# Substitutions in a nanobody against an Acinetobacter helix-turn-helix regulator

The nanobody covered a largely hydrophobic patch on its target, a helix-turn-helix transcriptional regulator from Acinetobacter. A short helix rich in leucine and isoleucine formed the middle of the patch, with aspartate-bearing loops at either end and a strand alongside. A structure prediction model produced all the structures and binding outcomes described here, so none is a measurement.

Target sequence (possibly one domain of the protein): MDKMNKESLANSLMSIVDALSCIVGKNIEVVIHDLTNPNHSIIKILNGHLSGRKEGDSVLNIPDHDLGSIGLLVDQNKNVSNPQVFKGYETKVAGRIFTSSTVIYKDENQQPIFAMCFNADQKILETAKNLLSQLLPRDESLAIEESEHTLQKKIAEIIHFALPQHNILNTKRSKAEKIEIVKVMQTQGLFLVRGGVEAAANALGVTRYTIYNYLEEIKTKPI

Starting nanobody: QVQLQESGGGLVQAGGSLRLSCAASGIIISRNAMAWYRQTPGKQRERIAIIFSRGITDYVDSVKGRFTISRDDAKNTMYLQMNSLIPEDTAVYYCNLKTIKDNELQNFWGRGTQVTVSS

In silico complex, binder last:
């Protein structure tokens, strides 16, 4: 029974990883471990260049032991789900930092038999983003103006989102309608930026003092 | 309440041997991972040996062949046998237990024991 389930599970996992081989990004390592053979546990790997690992390597080749690697090699109590899933933990391998997730398959005695590990090197994407940014033509004074323009554009976008477009002709808004608009502006972060209060006042046809009063009413009313 | 108590540290001549012990209470060590770390002043704590629940062990290169981690499950005690000691092994040695609770890794630490290797 265990031998047949082990082979069927192994074939299923191998098929899944084979299907992934053409679609996962080069920054994502995918590993299948046979934990019944820990000295030669890797039976399938995609993008092993990220960690320097290959088929036949040991689960012990990771120098820093994290949630995933500890979970692969310790016995856990019988109340843990099968398969067990660890999501979004940090792994360090060969000087690289990964965001990792691991699925651990266990036998009826809660002993790990297979694992499927995902290790994503987000630093590669960050580096590519930074390189693309460096290719854009930039003047230092234009970058400063662009920053201020970007802030003013964001202020305008928040105000546009908060005001009903089909009601822009309605200049006689009730206090309750204005307070609801101010709630939306607050949720969008308008009052965290310099000039946000004045922009809201101008958009609603009220004073800055009135905006502060509305914000005070929102703060003192429970939802 | 998990408690780890190191013992067996001290002064030893280069080339000598020393055995560290770590007695654990409040948790069963045989189902968890246990490790020895060491720290010299001004440096980060370094894991030098680890033992897992199925008896699998791993070592950093600087201690392979000289140090042996082991445990006695009946005494709930982990050991570090340190042979062929060199002055560079001088450090505070810490016992560590790693357990998984609610899908989170938890670490427990002892107070440390000083090992000094004289030339």
């Amino acid at each position: 029974m265990d031998k047949m389930n082990k082979e069927s599970l192994a074939n299923s996992l191998m098929s899944i990883v084979d299907a992934l081989s053409c679609i996962v990004g080069k920054n994502i390592e995918v590993v299948i471990h046979d934990l019944t053979n820990p000295n030669h546990s890797i039976i399938k790997i995609l993008n092993g260049h990220l960690s320097g690992r290959k088929e036949g390597d040991s689960v012990l080749n990771i120098p820093d032991h994290d949630l995933g690697s500890i979970g692969l090699l310790v016995d856990q109590n019988k109340n843990v789900s099968n398969p067990q899933v660890f999501k979004g933990y940090e792994t360090k391998v060969a000087g690289r930092i990964f965001t990792s997730s691991t699925v651990i398959y266990k036998d009826e005695n809660q002993q790990p038999i297979f694992a499927m590990c995902f290790n994503a090197d987000q630093k590669i994407l960050e580096t590519a983003k930074n390189l693309l940014s460096q290719l854009l033509p930039r003047d230092e004074s234009l970058a400063i103006e662009e920053s201020e323009h970007t802030l003013q554009k964001k202020i305008a976008e928040i105000i546009h989102f908060a005001l009903p477009q089909h009601n822009i002709l309605n200049t006689k808004r009730s206090k309750a309608e204005k307070i609801e608009i101010v709630k939306v502006m607050q949720t969008q972060g308008l009052f965290l930026v310099r000039g946000g209060v004045e922009a809201a006042a101008n958009a609603l046809g009220v004073t800055r003092y009135t905006i502060y009063n509305y914000l005070e009413e929102i703060k003192t009313k429970p939802i | 309440q998990v408690q780890l108590q190191e013992s067996g540290g001290g002064l030893v001549q280069a080339g000598g041997s020393l055995r560290l012990s770590c007695a654990a209470s409040g948790i069963i060590i045989s189902r968890n991972a246990m490790a020895w770390y060491r720290q010299t002043p001004g440096k980060q704590r370094e894991r030098i040996a680890i033992i897992f629940s199925r008896g699998i062990t791993d070592y950093v290169d600087s201690v392979k062949g000289r140090f042996t981690i082991s445990r006695d499950d009946a005494k709930n005690t982990m050991y570090l046998q340190m042979n062929s000691l060199i002055p560079e092994d001088t450090a505070v040695y810490y016992c560590n237990l790693k357990t998984i609770k609610d899908n989170e890794l938890q670490n427990f630490w002892g107070r440390g024991t000083q090992v000094t290797v004289s030339s």

Numbering runs sequentially along each chain and follows no antibody scheme. At the start, Ile100 and Leu105 in the binder's CDR3 lay against target Leu67 and Ile70, while binder Asn103 reached Gln84 and Phe86 on the strand. In CDR2, Phe52 rested on target Leu60 and Leu73, and Ser53 hydrogen-bonded to the backbone at the helix's end. Arg31 of CDR1 bonded to the backbone of target Gln76.

## 1. L105V and N107Q

This pair of CDR3 substitutions was predicted to be harmful relative to the starting design. Binder Leu105 had covered target Asp66, Leu67 and Ile70, whereas the shorter valine reached only Ile70. Position 107 made no lasting contact as either residue. The nanobody shifted, and its Ser53 lost both hydrogen bonds to the target backbone. Reduced reach at 105 is a plausible cause, although this mutant could not separate the two changes.

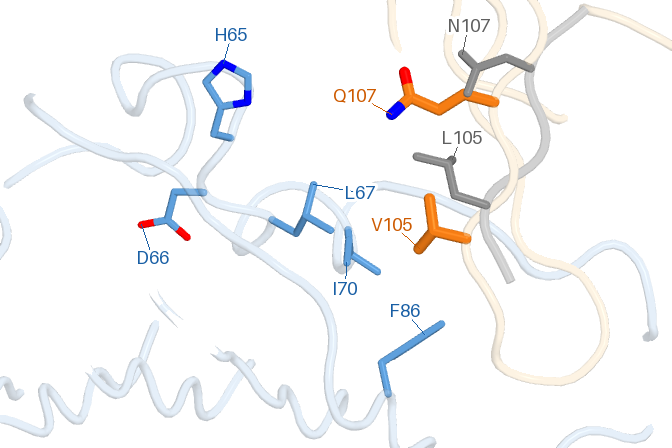
L105V and N107Q near target Asp66, Leu67 and Ile70, with old side chains in gray, new ones in orange and target residues in blue. Each close-up shows one of several predicted models, with close polar atoms joined by dashes; the text counts only contacts that most of the models share.

## 2. S53L

Computed binding went down with S53L in CDR2. The serine had hydrogen-bonded to the backbone of target Leu73 and Asp75 while fitting against Val74 and Asp75. Leucine made only a nonpolar contact with Leu73, and the binder moved. Despite its greasy neighbours, this spot probably suits a small hydroxyl that can pair with exposed backbone.

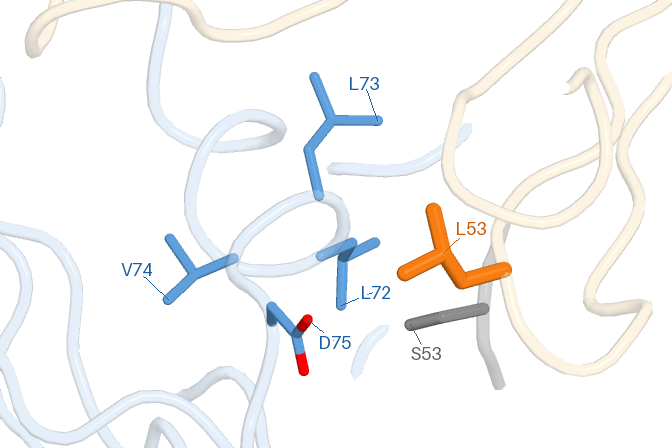
S53L beside target Leu72, Leu73, Val74 and Asp75.

## 3. D58K

The charge reversal D58K in CDR2 was predicted to be helpful. Aspartate had only grazed target Leu60. Lysine lay against that leucine and hydrogen-bonded to the backbone of target Leu60 and Ile62, although binder Phe52 gave up its own contact with Leu60.

Lysine offers a hydrocarbon stem for packing and an amino group that can donate hydrogen bonds to carbonyls, which likely explains its advantage over aspartate. This mutant became the best design so far, and D58K was carried forward.

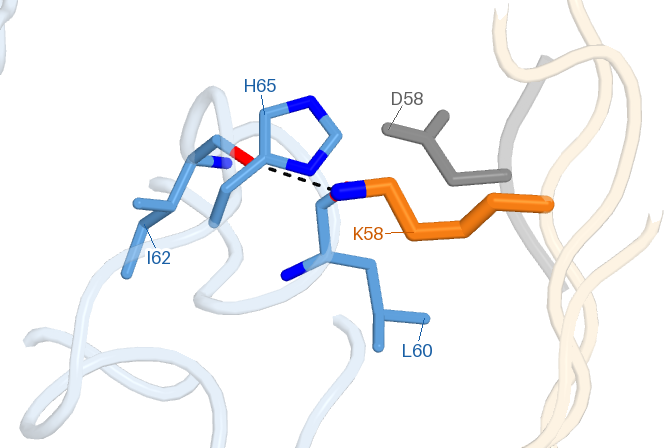
D58K with target Leu60, Ile62 and His65.

## 4. R31H and R54Y

Combining R31H in CDR1 with R54Y in CDR2 sent computed binding far below that of the D58K design. Binder Arg31 had bonded to the backbone of target Gln76, and binder Arg54 to that of Pro112. The mutant could not be placed reliably, so its contacts are unknown. Rings may be poor stand-ins for long, flexible donors, but neither substitution can be blamed individually.

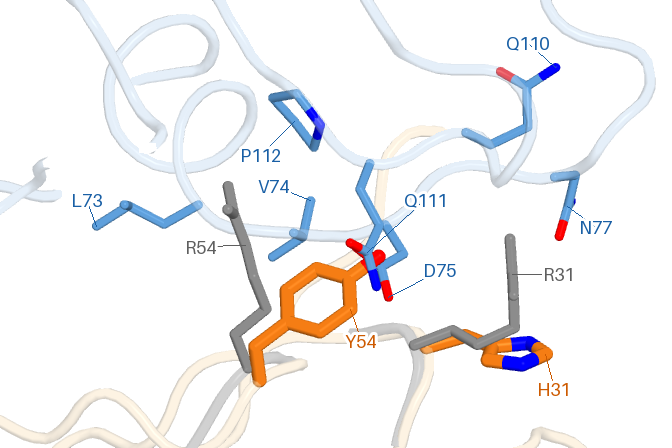
R31H and R54Y laid onto the earlier design's pose, near target Leu73, Asp75, Asn77 and Pro112.

## 5. A33G and S53Y

A33G in CDR1 together with S53Y in CDR2 was predicted to be very harmful. Binder Ala33 had just brushed target Val74. Both new residues formed main-chain hydrogen bonds with target Leu73, and the tyrosine spread across Leu72 through Asp75.

However, the serine's hydrogen bonds to target Asp75 disappeared, and the repositioned binder lost the backbone bonds made by its Arg31 and Arg54. Making room for the ring may have cost more than its packing returned, and a more flexible glycine could also have contributed.

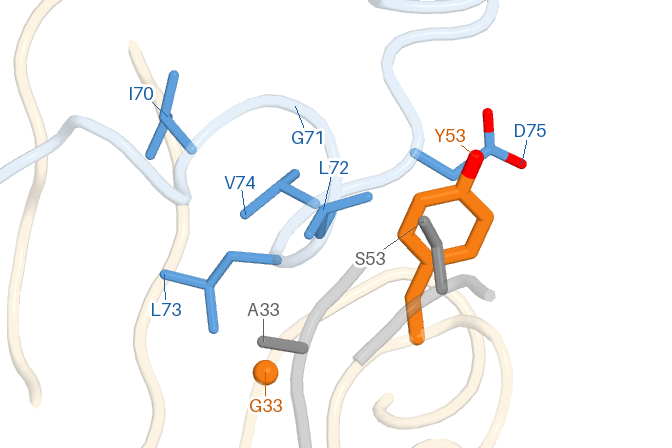
A33G and S53Y along the target stretch from Ile70 to Asp75.

## 6. A33D

With A33D in CDR1, computed binding went down. Where alanine had made little contact, aspartate hydrogen-bonded to target Ser69 and pressed against Ser69 and Leu73. The pose changed, breaking the salt bridge from binder framework Arg47 to target Asp64 and the bond from binder Arg31 to target Gln76. A charged group beside this mostly nonpolar helix apparently found a partner only at the expense of existing contacts.

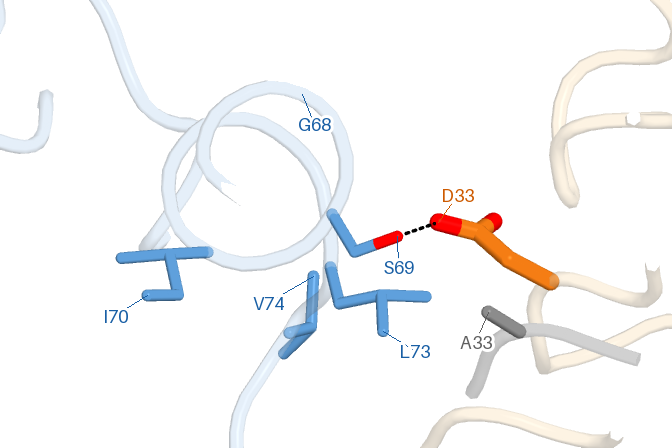
A33D next to target Ser69, Ile70, Leu73 and Val74.

## 7. N103F

Computed binding went down sharply when CDR3 took the substitution N103F. Asparagine had hydrogen-bonded to target Gln84 and the backbone of Val85 while resting on Phe86. No trustworthy pose emerged for the mutant. Phenylalanine is bulkier and its side chain cannot make those bonds, which suggests that the strand needs a compact polar partner.

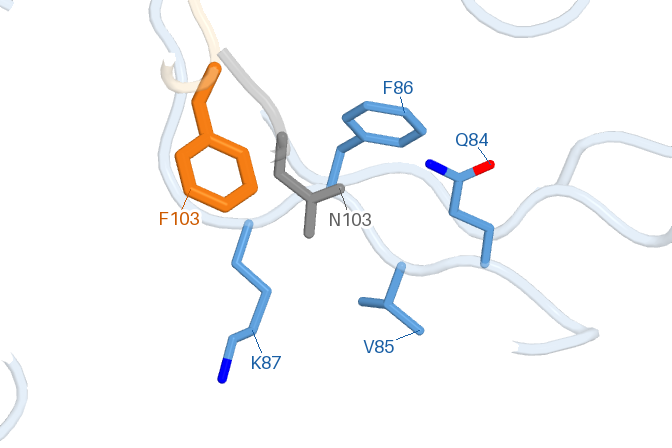
N103F by target Gln84, Val85, Phe86 and Lys87.

## 8. R54K

The charge-preserving CDR2 substitution R54K was predicted to be harmful. Arginine's hydrogen bond to the backbone of target Pro112 gave way to one between lysine and target Gln111, and binder Lys58 lost its bond to target Ile62. Positive charge alone therefore seemed insufficient at position 54. Arginine's length and broad guanidinium group may matter too.

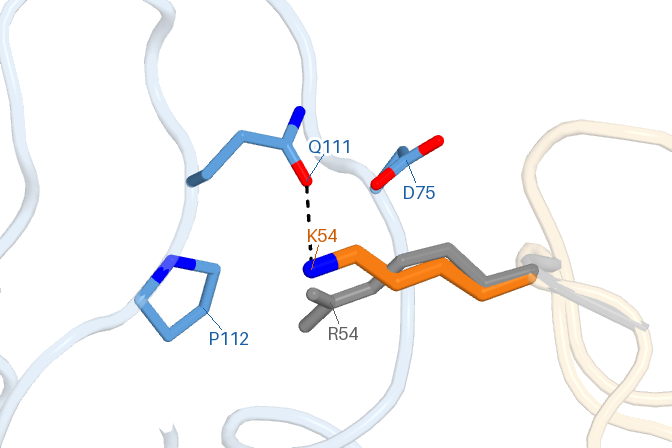
R54K near target Asp75, Gln111 and Pro112, with the old binder laid onto the new pose.

## 9. L105V

Tested alone on the D58K design, L105V lowered computed binding. The CDR3 valine kept contact with target Leu67 and Ile70 but no longer reached Asp66. Nearby, binder Asn103 lost its hydrogen bonds to target Gln84 and Val85. Valine thus carried a predicted cost without N107Q, perhaps because leucine both fills this site and helps seat the neighbouring part of the loop.

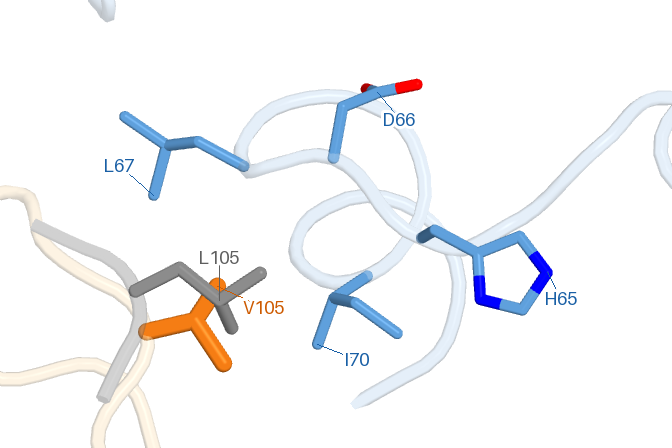
L105V against target His65, Asp66, Leu67 and Ile70.

## 10. I50L and R54Q

The CDR2 pair I50L and R54Q brought a large drop in computed binding. Binder Ile50 had been in marginal contact with target Ile70, and binder Arg54 had bonded to the backbone of target Pro112. The mutant's placement was too uncertain for contacts to explain the drop. Losing arginine may have contributed, as with R54K, but the effect of I50L remained unknown.

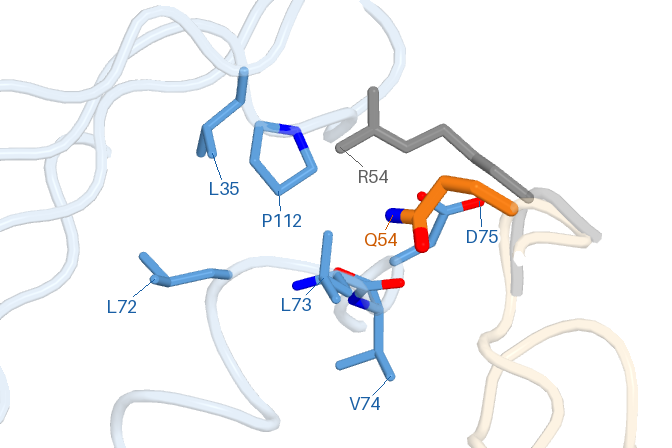
R54Q laid onto the earlier design's pose, near target Leu35, Leu73, Asp75 and Pro112.

## 11. S53D

S53D in CDR2 was predicted to be strongly harmful. Aspartate kept none of the serine's hydrogen bonds and merely skimmed target Leu72 and Val74. The nanobody shifted, losing the polar links made by its Arg31, Arg47 and Arg54.

A carboxylate cannot donate hydrogen bonds as a hydroxyl does, and it would probably be repelled by target Asp75. Together with the leucine and tyrosine mutants, this pointed to a small, neutral donor at position 53.

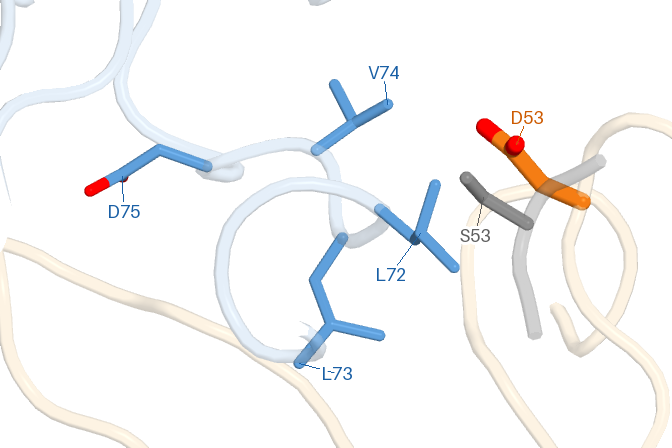
S53D facing target Leu72, Leu73, Val74 and Asp75.

## 12. R31G and I56V

For the mutant carrying R31G in CDR1 and I56V in CDR2, computed binding fell steeply. Glycine made a main-chain hydrogen bond with target Asp75 in place of arginine's bond to Gln76. Valine still touched target Leu60 but fell short of Pro38, and binder Ser53 no longer sat snugly on target Val74 and Asp75. A looser CDR1, thinner packing from CDR2, or both could account for the result.

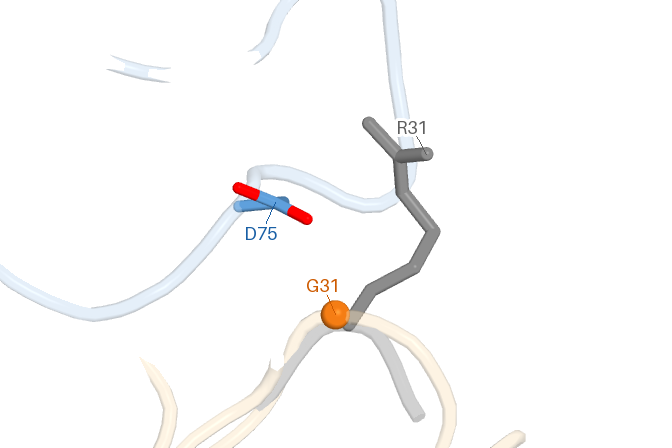
R31G beside target Asp75, with the old binder laid onto the new pose.

## 13. R31K and L105I

Two conservative substitutions, R31K in CDR1 and L105I in CDR3, were together predicted to be harmful. Lysine lacked the bond to target Gln76 and only brushed Val74 and Asp75. Isoleucine kept all of leucine's partners, yet binder Asn103 lost its bond to target Val85, and binder Ser53 lost one to target Asp75. The change at Asn103 echoed L105V and hinted that beta-branching at 105 disturbs the loop, though R31K could share the blame.

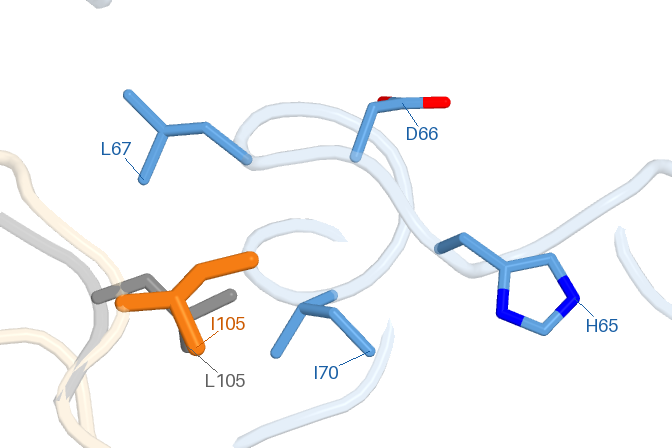
L105I near target Asp66, Leu67 and Ile70, with the old binder laid onto the new pose.

## 14. R54M

R54M in CDR2 made computed binding go down. Methionine lost the hydrogen bond to target Pro112 and made only glancing contact with Leu35, Leu73 and Gln111. A long, flexible side chain without a polar tip appeared to be no substitute for arginine, and the D58K mutant remained the best design so far.

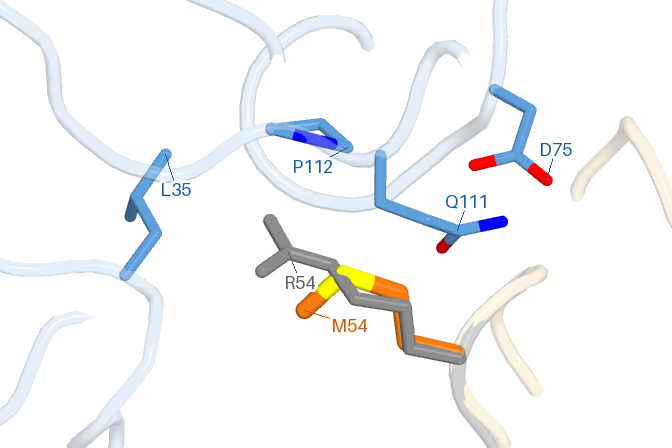
R54M among target Leu35, Asp75, Gln111 and Pro112, with the old binder laid onto the new pose.

## 15. R31N and N107D

Computed binding went up with R31N in CDR1 and N107D in CDR3, and both were kept. Asn31 gave up the bond to target Gln76 and lightly touched Val74 through Asn77. Asp107 just reached target Lys172, where asparagine had made no steady contact.

Elsewhere, binder Ala33 settled on target Ile70, and binder Arg54 left target Pro112 to lie against Asp75. Binder Ser53 now bonded to target Leu73 through its own main chain and lost a bond to Asp75. The faint contacts of the new residues do not explain the gain. Better seating of their neighbours or attraction to Lys172 might, but neither substitution was tested alone.

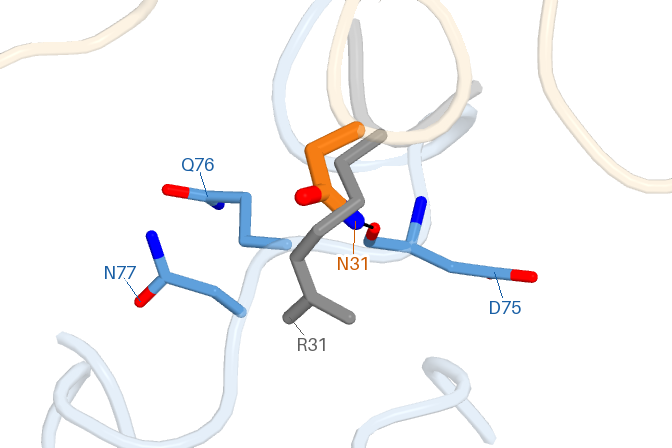
R31N near target Asp75, Gln76 and Asn77, with the old binder laid onto the new pose.

## The final design

The best design overall carried R31N, D58K and N107D. Its computed binding was far above that of the start, and its interface was predicted with confidence.

Final nanobody: QVQLQESGGGLVQAGGSLRLSCAASGIIISNNAMAWYRQTPGKQRERIAIIFSRGITKYVDSVKGRFTISRDDAKNTMYLQMNSLIPEDTAVYYCNLKTIKDNELQDFWGRGTQVTVSS

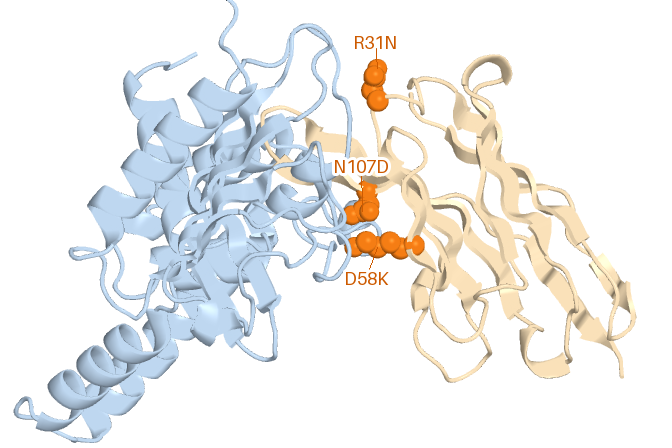
The whole final complex, with the target in pale blue, the binder in pale orange and the side chains that differ from the start as orange spheres.

## What this target wants from a binder

The predictions favored a hydrophobic centre ringed by well-placed polar groups. Binder Ala33, Phe52, Ile100 and Leu105 covered the target helix at Leu67, Ile70 and Leu73, with leucine preferred over valine at 105.

Around that centre, they favored a small serine at binder position 53 for the helix's end, asparagine at 103 for the strand, and lysine at 58 for the backbone of target Leu60 and Ile62. Charges were complementary in the final model: binder Arg47 and Lys58 paired with target Asp64, binder Arg54 with target Asp75, and binder Glu104 with target Lys178. Positions 47, 52, 100 and 104 were never varied, so their roles rest on modelled contacts alone, and Asn31 and Asp107 were supported only as a pair.

The predictions argued against bulk or negative charge at binder position 53, aspartate at 33, phenylalanine at 103, shortening Leu105 and replacing Arg54. New local contacts were a poor guide when they displaced existing ones, since every mutant seen to shift the pose had lower computed binding.